# Design review: an antibody Fv against the Hyphomicrobiales 10 kDa chaperonin

Target (residues unprefixed below): MPSLAEVHQAQMRRAIEKTGEVLTLRRVVPNAPPIEKQVRGRVMGYAPDELAAGISIGERKVILPADEVEASGFPTPLRKGTDRIVVRGTHLTIVEVDDSTRRIGGELVAYEIRASGA

Starting Fv (heavy H: and light L:, each numbered sequentially): VH: QVQLVQSGGEVKKPGASVKVSCKASGYTFTDHRISWVRQAPGQGLEWMGWIDPSYGMTNYEQKFQGRVTMTTDTSTGTAYMELRSLTSDDTAVYYCARDRWDKYTPSYLYGMDVWGQGTTVTVSS VL: DIQLTQSPDSLAVSLGERATINCKSSQSVYMSYYKRDLLAWYQQKPGQPPKLLIYWASTRASGVPDRFSGSGSGTDFTLTISSLQAEDVAVYYCQQDKRAPHTFGGGTKVDIK

Predicted complex (target, then binder):
């Protein structure tokens, strides 16, 4: 029988199939080509009350399935300030990473990321 | 029956490109990734990458990044692997294999269960 | 990247005797979301493509004889052929699916003594 986390991961995957998109995670590596890995995720804007709380209008909320990030081979933890998410050719800098809240049965099922346009 | 049939062997000169085809039958093509694995004469297996036919997503081994392109044609159920800028080090048998994909539950994470017959690519100077 | 080291490089075993092949990974291949070690074993006979034997470290693929079994967890894994048959002469490879690149071990050649 699948675990509760496996069931919820499958539900998230179905939702991403409807509304998600292919994103590229990018990390600069000193003296080497950058690490770039494709993952599926959901990209959305912030609500007006979140903008009023100091989030810039050009920032994006990005939801990434945790199992796809791991399987992609992209290094974790995700690095604030230096790692980027490429969305439709636009490089967004990771400003904040929430790897604590989206948990099922104590297991992380998704990252919630605040990303800023360069 | 599930089957992967690859294109015939090829002889190439250094600097050329090769494109290997892999025709799938007997299953829903978009339910599974296609992985590409090569094997140089007398050597072990080397994972090159995979492609997900339903999303067009790829994942390439870093050493091939920039030289390899994997594509699919879902109307024919065919996967392709193109390797550019060939050298003698690229002489190998190239395999396609049906790989797992997590459609609704990850209980089908069961490895590469069906393989093509292999395509020999010889790069001679 | 996760490196897989197989041992021995080759072995010779008398017909009907036990063959044991080891695979060590440089990092755990356990994925907590799936509660599985994402390690597979393949058999390759000369001139043939590889054939999947074992996935999730210990689950036999469809049609694989019971004499093949896999064991281990985390970083240390074993393929056992409980009673070697003539048709089992081949090279055996482990592979991890925890994270890309999905690396193979270097292979273990099994021969009849």
């Amino acid at each position: 029988m699948p675990s509760l986390a496996e069931v919820h991961q499958a539900q998230m995957r179905r939702a991403i199939e409807k509304t998600g998109e292919v994103l590229t995670l990018r990390r600069v590596v000193p003296n080497a080509p950058p690490i770039e890995k494709q993952v599926r995720g959901r990209v959305m804007g912030y609500a007006p009350d979140e903008l009023a709380a100091g989030i810039s209008i050009g920032e994006r909320k990005v939801i990434l399935p945790a199992d796809e990030v791991e399987a992609s081979g992209f290094p974790t933890p995700l690095r604030k300030g230096t790692d980027r998410i490429v969305v439709r050719g636009t490089h967004l800098t990771i400003v904040e990473v929430d790897d604590s809240t989206r948990r099922i049965g104590g297991e992380l099922v998704a990252y919630e990321i605040r990303a800023s346009g360069a | 029956q599930v089957q992967l049939v690859q294109s015939g062997g090829e002889v190439k000169k250094p600097g050329a490109s090769v494109k290997v085809s892999c025709k799938a039958s007997g299953y829903t093509f978009t339910d599974h990734r296609i992985s590409w694995v090569r094997q140089a004469p007398g050597q072990g297996l080397e994972w090159m990458g995979w492609i997900d036919p339903s999303y067009g997503m790829t994942n390439y081994e870093q050493k091939f990044q920039g030289r390899v392109t994997m594509t699919t044609d879902t109307s024919t159920g065919t996967a392709y692997m193109e390797l550019r800028s060939l050298t003698s080090d690229d002489t190998a048998v190239y395999y396609c294999a049906r790989d797992r994909w997590d459609k609704y539950t990850p209980s089908y994470l069961y490895g590469m269960d069906v393989w093509g017959q292999g395509t020999t690519v010889t790069v001679s100077s | 990247d996760i490196q897989l080291t197989q041992s021995p490089d080759s072995l010779a075993v008398s017909l009907g005797e036990r063959a044991t092949i080891n695979c060590k990974s440089s990092q755990s291949v356990y994925m907590s979301y799936y509660k599985r070690d994402l390690l597979a074993w393949y058999q390759q006979k000369p001139g043939q493509p590889p054939k999947l034997l074992i996935y999730w470290a210990s689950t036999r693929a469809s049609g694989v004889p019971d004499r093949f079994s896999g064991s281990g967890s985390g970083t240390d894994f074993t393929l056992t052929i409980s009673s070697l048959q003539a048709e089992d002469v081949a090279v055996y490879y482990c592979q991890q699916d925890k994270r890309a690149p999905h690396t193979f071990g270097g292979g273990t050649k099994v021969d009849i003594k």

Every structure and outcome here was predicted by computation, and none was measured in an assay.

## CDR-H2 and the light-chain loops

The first design was H:p.Asp102Tyr + L:p.Tyr33Phe + L:p.Ala100Asn. H:Asp102 had formed a salt bridge with Arg13, L:Tyr33 had touched Ala66 and Asp67 and hydrogen-bonded to the Leu108 backbone, and L:Ala100 had paired backbones with Ala71. The change sharply decreased predicted affinity. No reliable complex emerged; removing the charge and the hydroxyl may both have contributed.

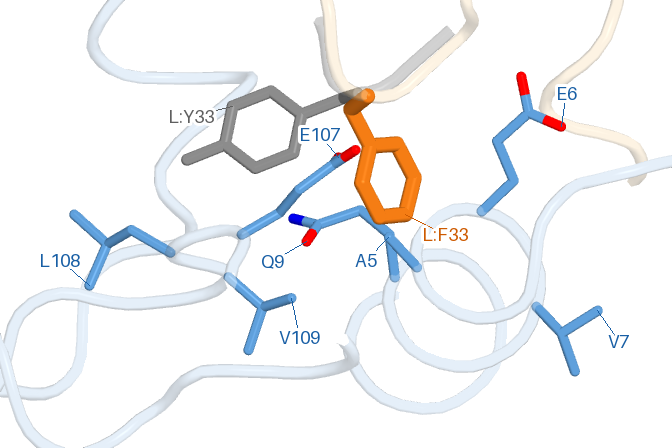
L:p.Tyr33Phe on the earlier pose near Glu107 and Leu108, with the old side chain gray, the new orange and target residues blue. Throughout, dashed lines are the polar contacts of just the one model drawn; the text follows the consensus of the predictions, so the two can differ.

Next came H:p.Tyr55Phe + L:p.Ala100Val. H:Tyr55 had hydrogen-bonded to Glu17 and Arg40, and L:Ala100 had held Ala71 through its backbone. The pair produced tighter predicted binding and became the incumbent. H:Phe55 lay against Glu17, Val22 and Arg40, while L:Val100 kept the backbone bond and reached Ser72. H:Asn59 switched from Ser72 to Gln38. Added nonpolar contact plausibly helped, though neither swap was tested alone.

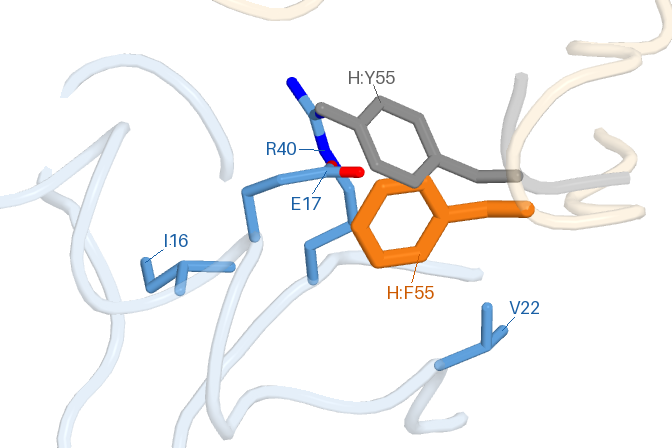
H:p.Tyr55Phe beside Glu17, Val22 and Arg40.

In H:p.Thr58Ser + H:p.Thr105His + L:p.Tyr34Phe, the outgoing H:Thr58 had bonded to Gln38 through backbone and side chain, H:Thr105 had lacked a steady partner, and L:Tyr34 had hydrogen-bonded to Asp67. This design was expected to outbind the incumbent and replaced it. H:Ser58 kept only the backbone bond, and the other new residues made no lasting contact. The gain may have been indirect, since H:Asn59 and framework H:Tyr60 now engaged Lys37.

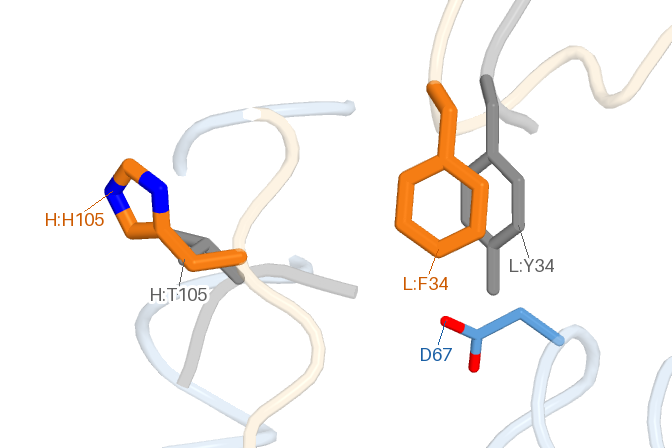
L:p.Tyr34Phe and H:p.Thr105His, with Asp67.

H:p.Ser58Ala + H:p.Tyr104Arg + L:p.Val100Phe altered a backbone partner of Gln38, a ring grazing Arg13 and the valine at Ala71 and Ser72. Modelled engagement fell far below the incumbent's. H:Ala58 retained its bond and H:Arg104 brushed Ala10, but L:Phe100 lost the Ala71 pairing. The pose shifted and L:Lys98 lost its salt bridge to Glu70, suggesting that the phenyl ring was too bulky there.

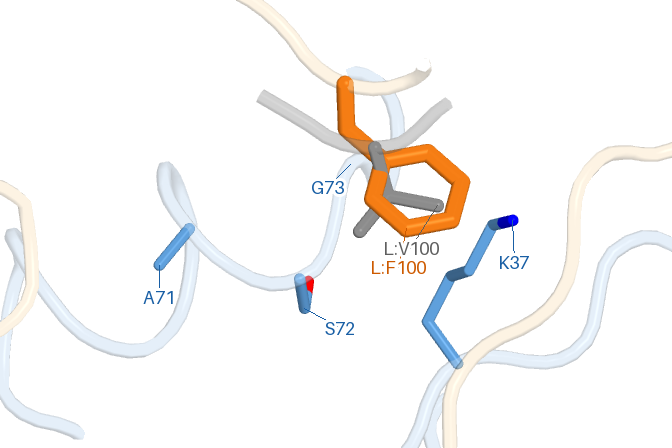
L:p.Val100Phe beside Ala71, Ser72 and Gly73.

H:p.Phe55Ser + L:p.Ser32Glu + L:p.Val100Asn replaced the ring against Glu17, Val22 and Arg40, a serine hydrogen-bonded to Glu107, and the same valine. Predicted affinity dropped steeply, and the complex could not be placed with confidence. Lost ring packing, an acid facing Glu107 and a polar residue at L:100 were all plausible causes.

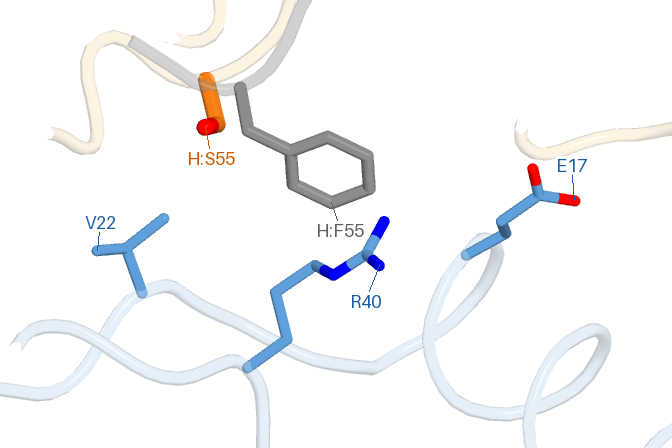
H:p.Phe55Ser on the earlier pose, near Glu17, Val22 and Arg40.

## CDR-H3 and the helix around Arg13

Before H:p.Pro106Tyr + L:p.Tyr33Arg, the proline had no steady contact and the tyrosine rested on Gln9. With these swaps, the binder was predicted to track the incumbent closely, and neither was kept. H:Tyr106 met Arg13 and Arg40, and L:Arg33 formed a salt bridge with Asp67. Its closeness to the positive Arg13, and H:Phe55 leaving Glu17, may have offset those gains.

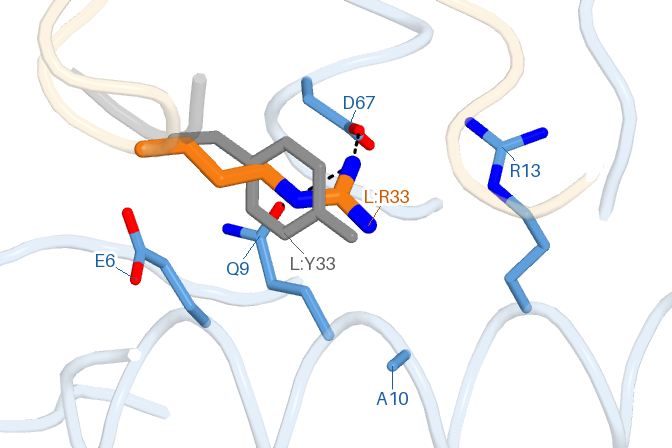
L:p.Tyr33Arg among Glu6, Gln9, Arg13 and Asp67.

H:p.Lys103Ser + H:p.Tyr104Lys exchanged residues that only skimmed Glu17 and Arg13, respectively. Computed engagement remained comparable, so the incumbent stayed. Both replacements were just as peripheral, suggesting that this part of CDR-H3 contributed little.

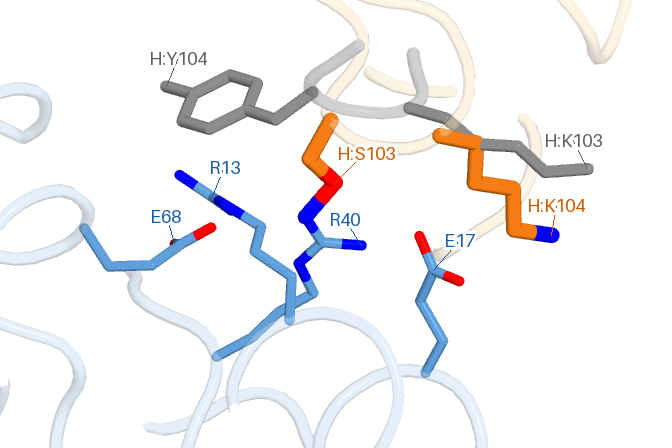
H:p.Lys103Ser and H:p.Tyr104Lys near Arg13 and Glu17, with the old binder laid onto the new pose.

## The Gln38 strand and the Ala71–Gly73 turn

H:Asn59 had lain against Lys37 and Gln38, bonding to the latter's backbone, and L:Tyr33 against Gln9. Changing them by H:p.Asn59Gln + L:p.Tyr33Leu greatly decreased predicted affinity. L:Leu33 touched Gln9 and Glu107. H:Gln59 kept Gln38 but left Lys37, and H:Tyr60 lost its bond to Lys37 too. The longer amide may have disturbed the fit along the strand, despite new CDR-H3 contacts.

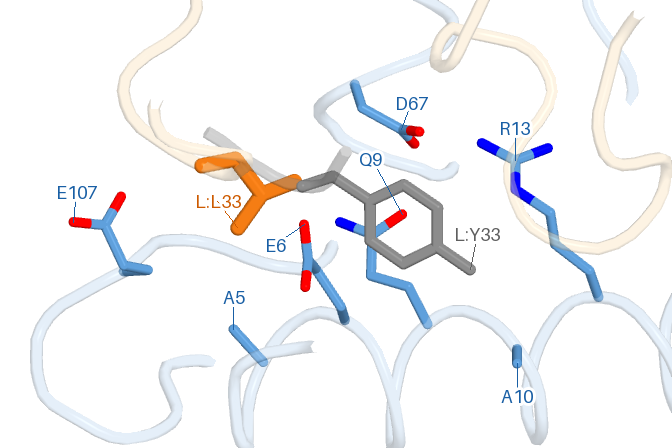
L:p.Tyr33Leu near Gln9, Asp67 and Glu107.

H:p.Met57Arg + H:p.Tyr104Phe replaced a methionine nestled among Val22, Gln38, Val39 and Arg40, along with the tyrosine grazing Arg13. The result was much weaker predicted binding, with no dependable pose. Because H:104 had tolerated lysine, the likelier cause was a positive charge forced into a partly nonpolar site beside Arg40.

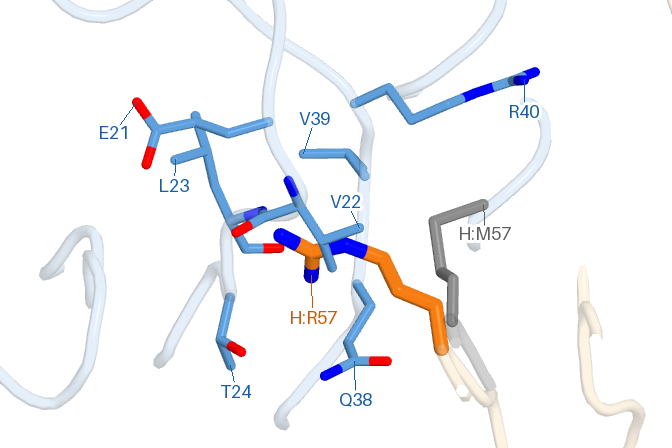
H:p.Met57Arg on the earlier pose, among Val22, Gln38, Val39 and Arg40.

L:p.Ser32Arg + L:p.Arg99Tyr + L:p.Val100Thr changed the partner of Glu107, an arginine touching Ala71 and bonded to the Gly73 backbone, and the valine paired with Ala71. The design was expected to underperform the incumbent by a wide margin. L:Arg32 hardly reached the target, and L:Tyr99 touched Glu70 and Gly73 without that bond. L:Thr100 traded Ala71 for hydrogen bonds to Lys37 and Ser72, possibly competing with H:Asn59 and H:Tyr60, which both lost Lys37.

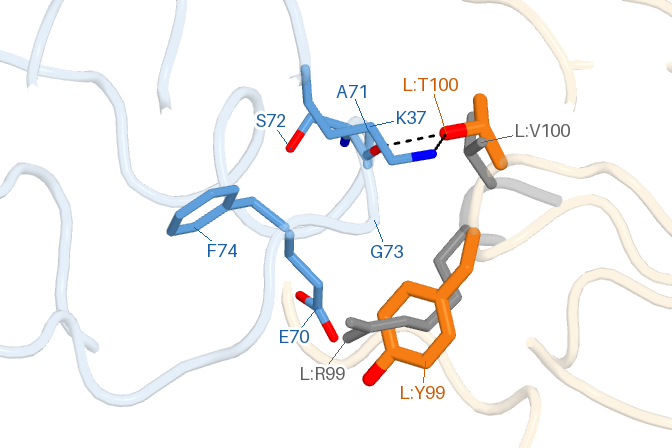
L:p.Arg99Tyr and L:p.Val100Thr near Lys37 and Glu70 through Phe74.

H:p.Asn59Val + H:p.Tyr104Ile removed the amide at Lys37 and Gln38 and the ring at the edge of Arg13. Predicted engagement was severely reduced, and no credible placement was found. Valine cannot offer a side-chain hydrogen bond; taken with the glutamine design, this suggested that H:59 needed a short polar group.

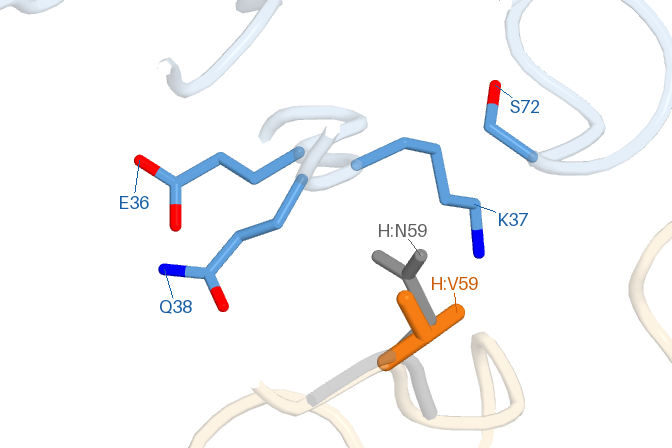
H:p.Asn59Val on the earlier pose, near Lys37, Gln38 and Ser72.

## The charged surface around Glu17, Asp67 and Glu70

H:p.Ser54Lys + L:p.Tyr33Arg replaced a serine with no stable contact and the tyrosine on Gln9. The change increased predicted affinity, making this the incumbent. L:Arg33 now formed salt bridges with Glu17 as well as Asp67, perhaps enough to outweigh nearby Arg13. H:Lys54 found no steady partner but may have complemented the acidic surface. Since L:Arg33 had earlier appeared in a design that made no gain, its value seemed to depend on context.

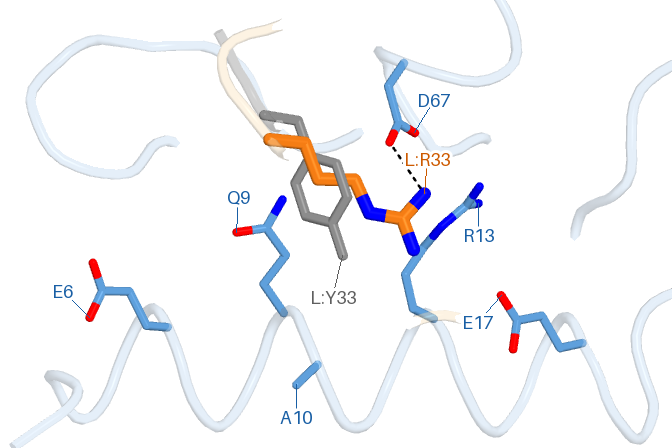
L:p.Tyr33Arg near Arg13, Glu17 and Asp67.

In H:p.Trp101Tyr + H:p.Lys103Arg + L:p.Lys98Arg, the tryptophan had made no steady contact, H:Lys103 had grazed Glu17, and L:Lys98 had formed a salt bridge with Glu70. Modelled binding was essentially unaltered, and the incumbent stood. Each conservative replacement behaved like its predecessor, which probably explained the tie, although H:Lys54 gained a salt bridge to Glu17.

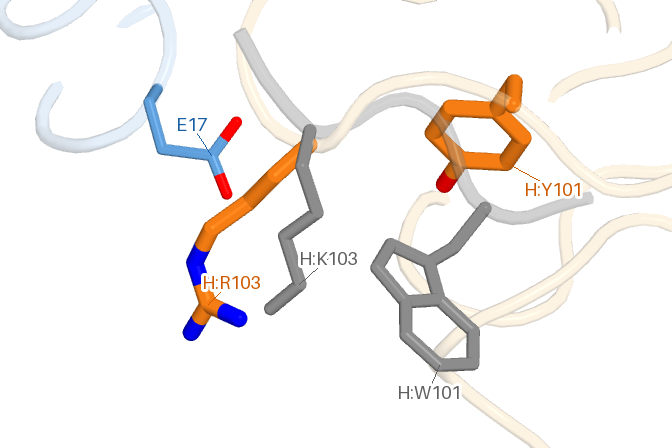
H:p.Trp101Tyr and H:p.Lys103Arg, with Glu17.

H:p.Lys103Arg + H:p.Pro106Tyr revisited the lysine near Glu17 and the unengaged proline. The design was predicted to keep pace with the incumbent and was not adopted. H:Arg103 brushed Arg13, H:Tyr106 lay on Ala10 and Arg13, and H:Lys54 again reached Glu17. The contacts did not explain the lack of gain.

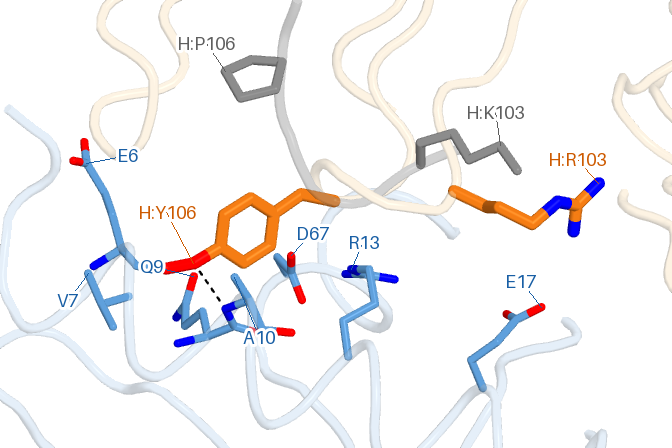
H:p.Lys103Arg and H:p.Pro106Tyr near Ala10, Arg13 and Glu17, with the old binder laid onto the new pose.

H:p.Ser58Thr + L:p.Ser32His + L:p.Arg99Asp altered the partners of Gln38, Glu107 and the Ala71–Gly73 turn, respectively. Computed engagement was far lower than the incumbent's. H:Thr58 regained its side-chain bond, but both new light-chain residues lost steady contact, the pose moved, and H:Asn59 and H:Tyr60 left Lys37. Charge reversal near Glu70 was a likely contributor.

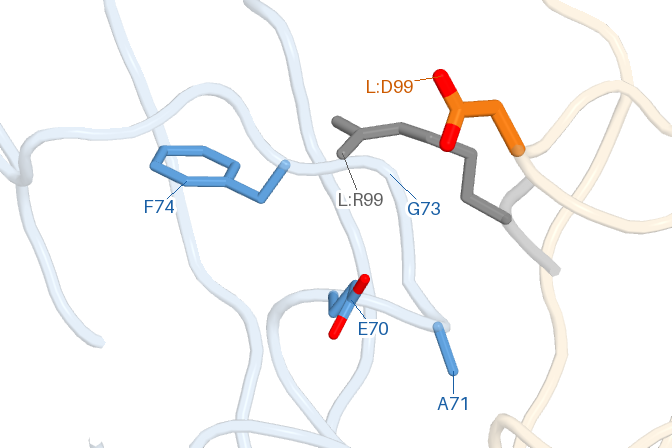
L:p.Arg99Asp near Glu70, Ala71 and Gly73.

H:p.Pro106Tyr + L:p.Ser32Lys replaced the unengaged proline and the serine bonded to Glu107. Predicted affinity scarcely changed, leaving the incumbent in place. H:Tyr106 only skimmed Glu17 and Arg40, while L:Lys32 formed a salt bridge with Glu107, apparently an even trade for the hydrogen bond.

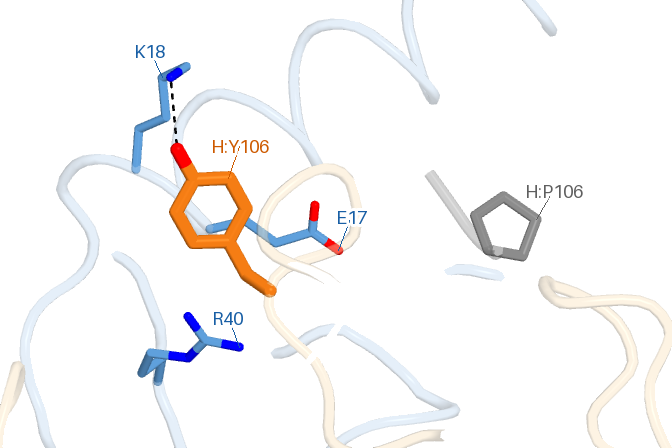
H:p.Pro106Tyr near Glu17 and Arg40, with the old binder laid onto the new pose.

## The interface as a whole

The best design carried H:p.Ser54Lys + H:p.Tyr55Phe + H:p.Thr58Ser + H:p.Thr105His + L:p.Tyr33Arg + L:p.Tyr34Phe + L:p.Ala100Val. It was predicted to bind far better than the start, with a confidently modelled interface.

Its sequences: VH: QVQLVQSGGEVKKPGASVKVSCKASGYTFTDHRISWVRQAPGQGLEWMGWIDPKFGMSNYEQKFQGRVTMTTDTSTGTAYMELRSLTSDDTAVYYCARDRWDKYHPSYLYGMDVWGQGTTVTVSS VL: DIQLTQSPDSLAVSLGERATINCKSSQSVYMSRFKRDLLAWYQQKPGQPPKLLIYWASTRASGVPDRFSGSGSGTDFTLTISSLQAEDVAVYYCQQDKRVPHTFGGGTKVDIK

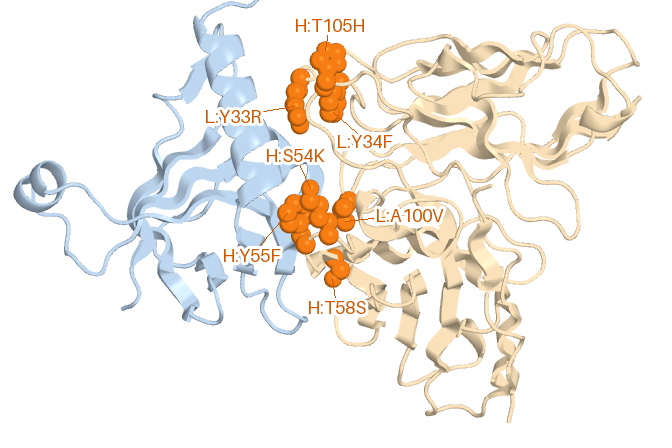
The final complex, with the target pale blue, the binder pale orange and side chains differing from the start as orange spheres.

Although no swap was tested alone, the predictions favored a close CDR-H2 fit along Lys37–Arg40: phenylalanine at H:55, methionine at H:57 against Val22 and Val39, asparagine at H:59, and backbone bonds from H:58 and H:60. At the Ala71–Gly73 turn, they favored arginine at L:99 and a small nonpolar residue, preferably valine, at L:100.

The target's acids were best met by arginine at L:33 for Glu17 and Asp67, lysine or arginine at L:98 for Glu70, and serine or lysine at L:32 for Glu107. H:103 through H:106 appeared tolerant but offered no clear gain.

The predictions argued against charge at H:57, serine at H:55, longer or nonpolar residues at H:59, bulky or polar ones at L:100, acids at L:32 or L:99, and anything that pulled the heavy chain away from Lys37.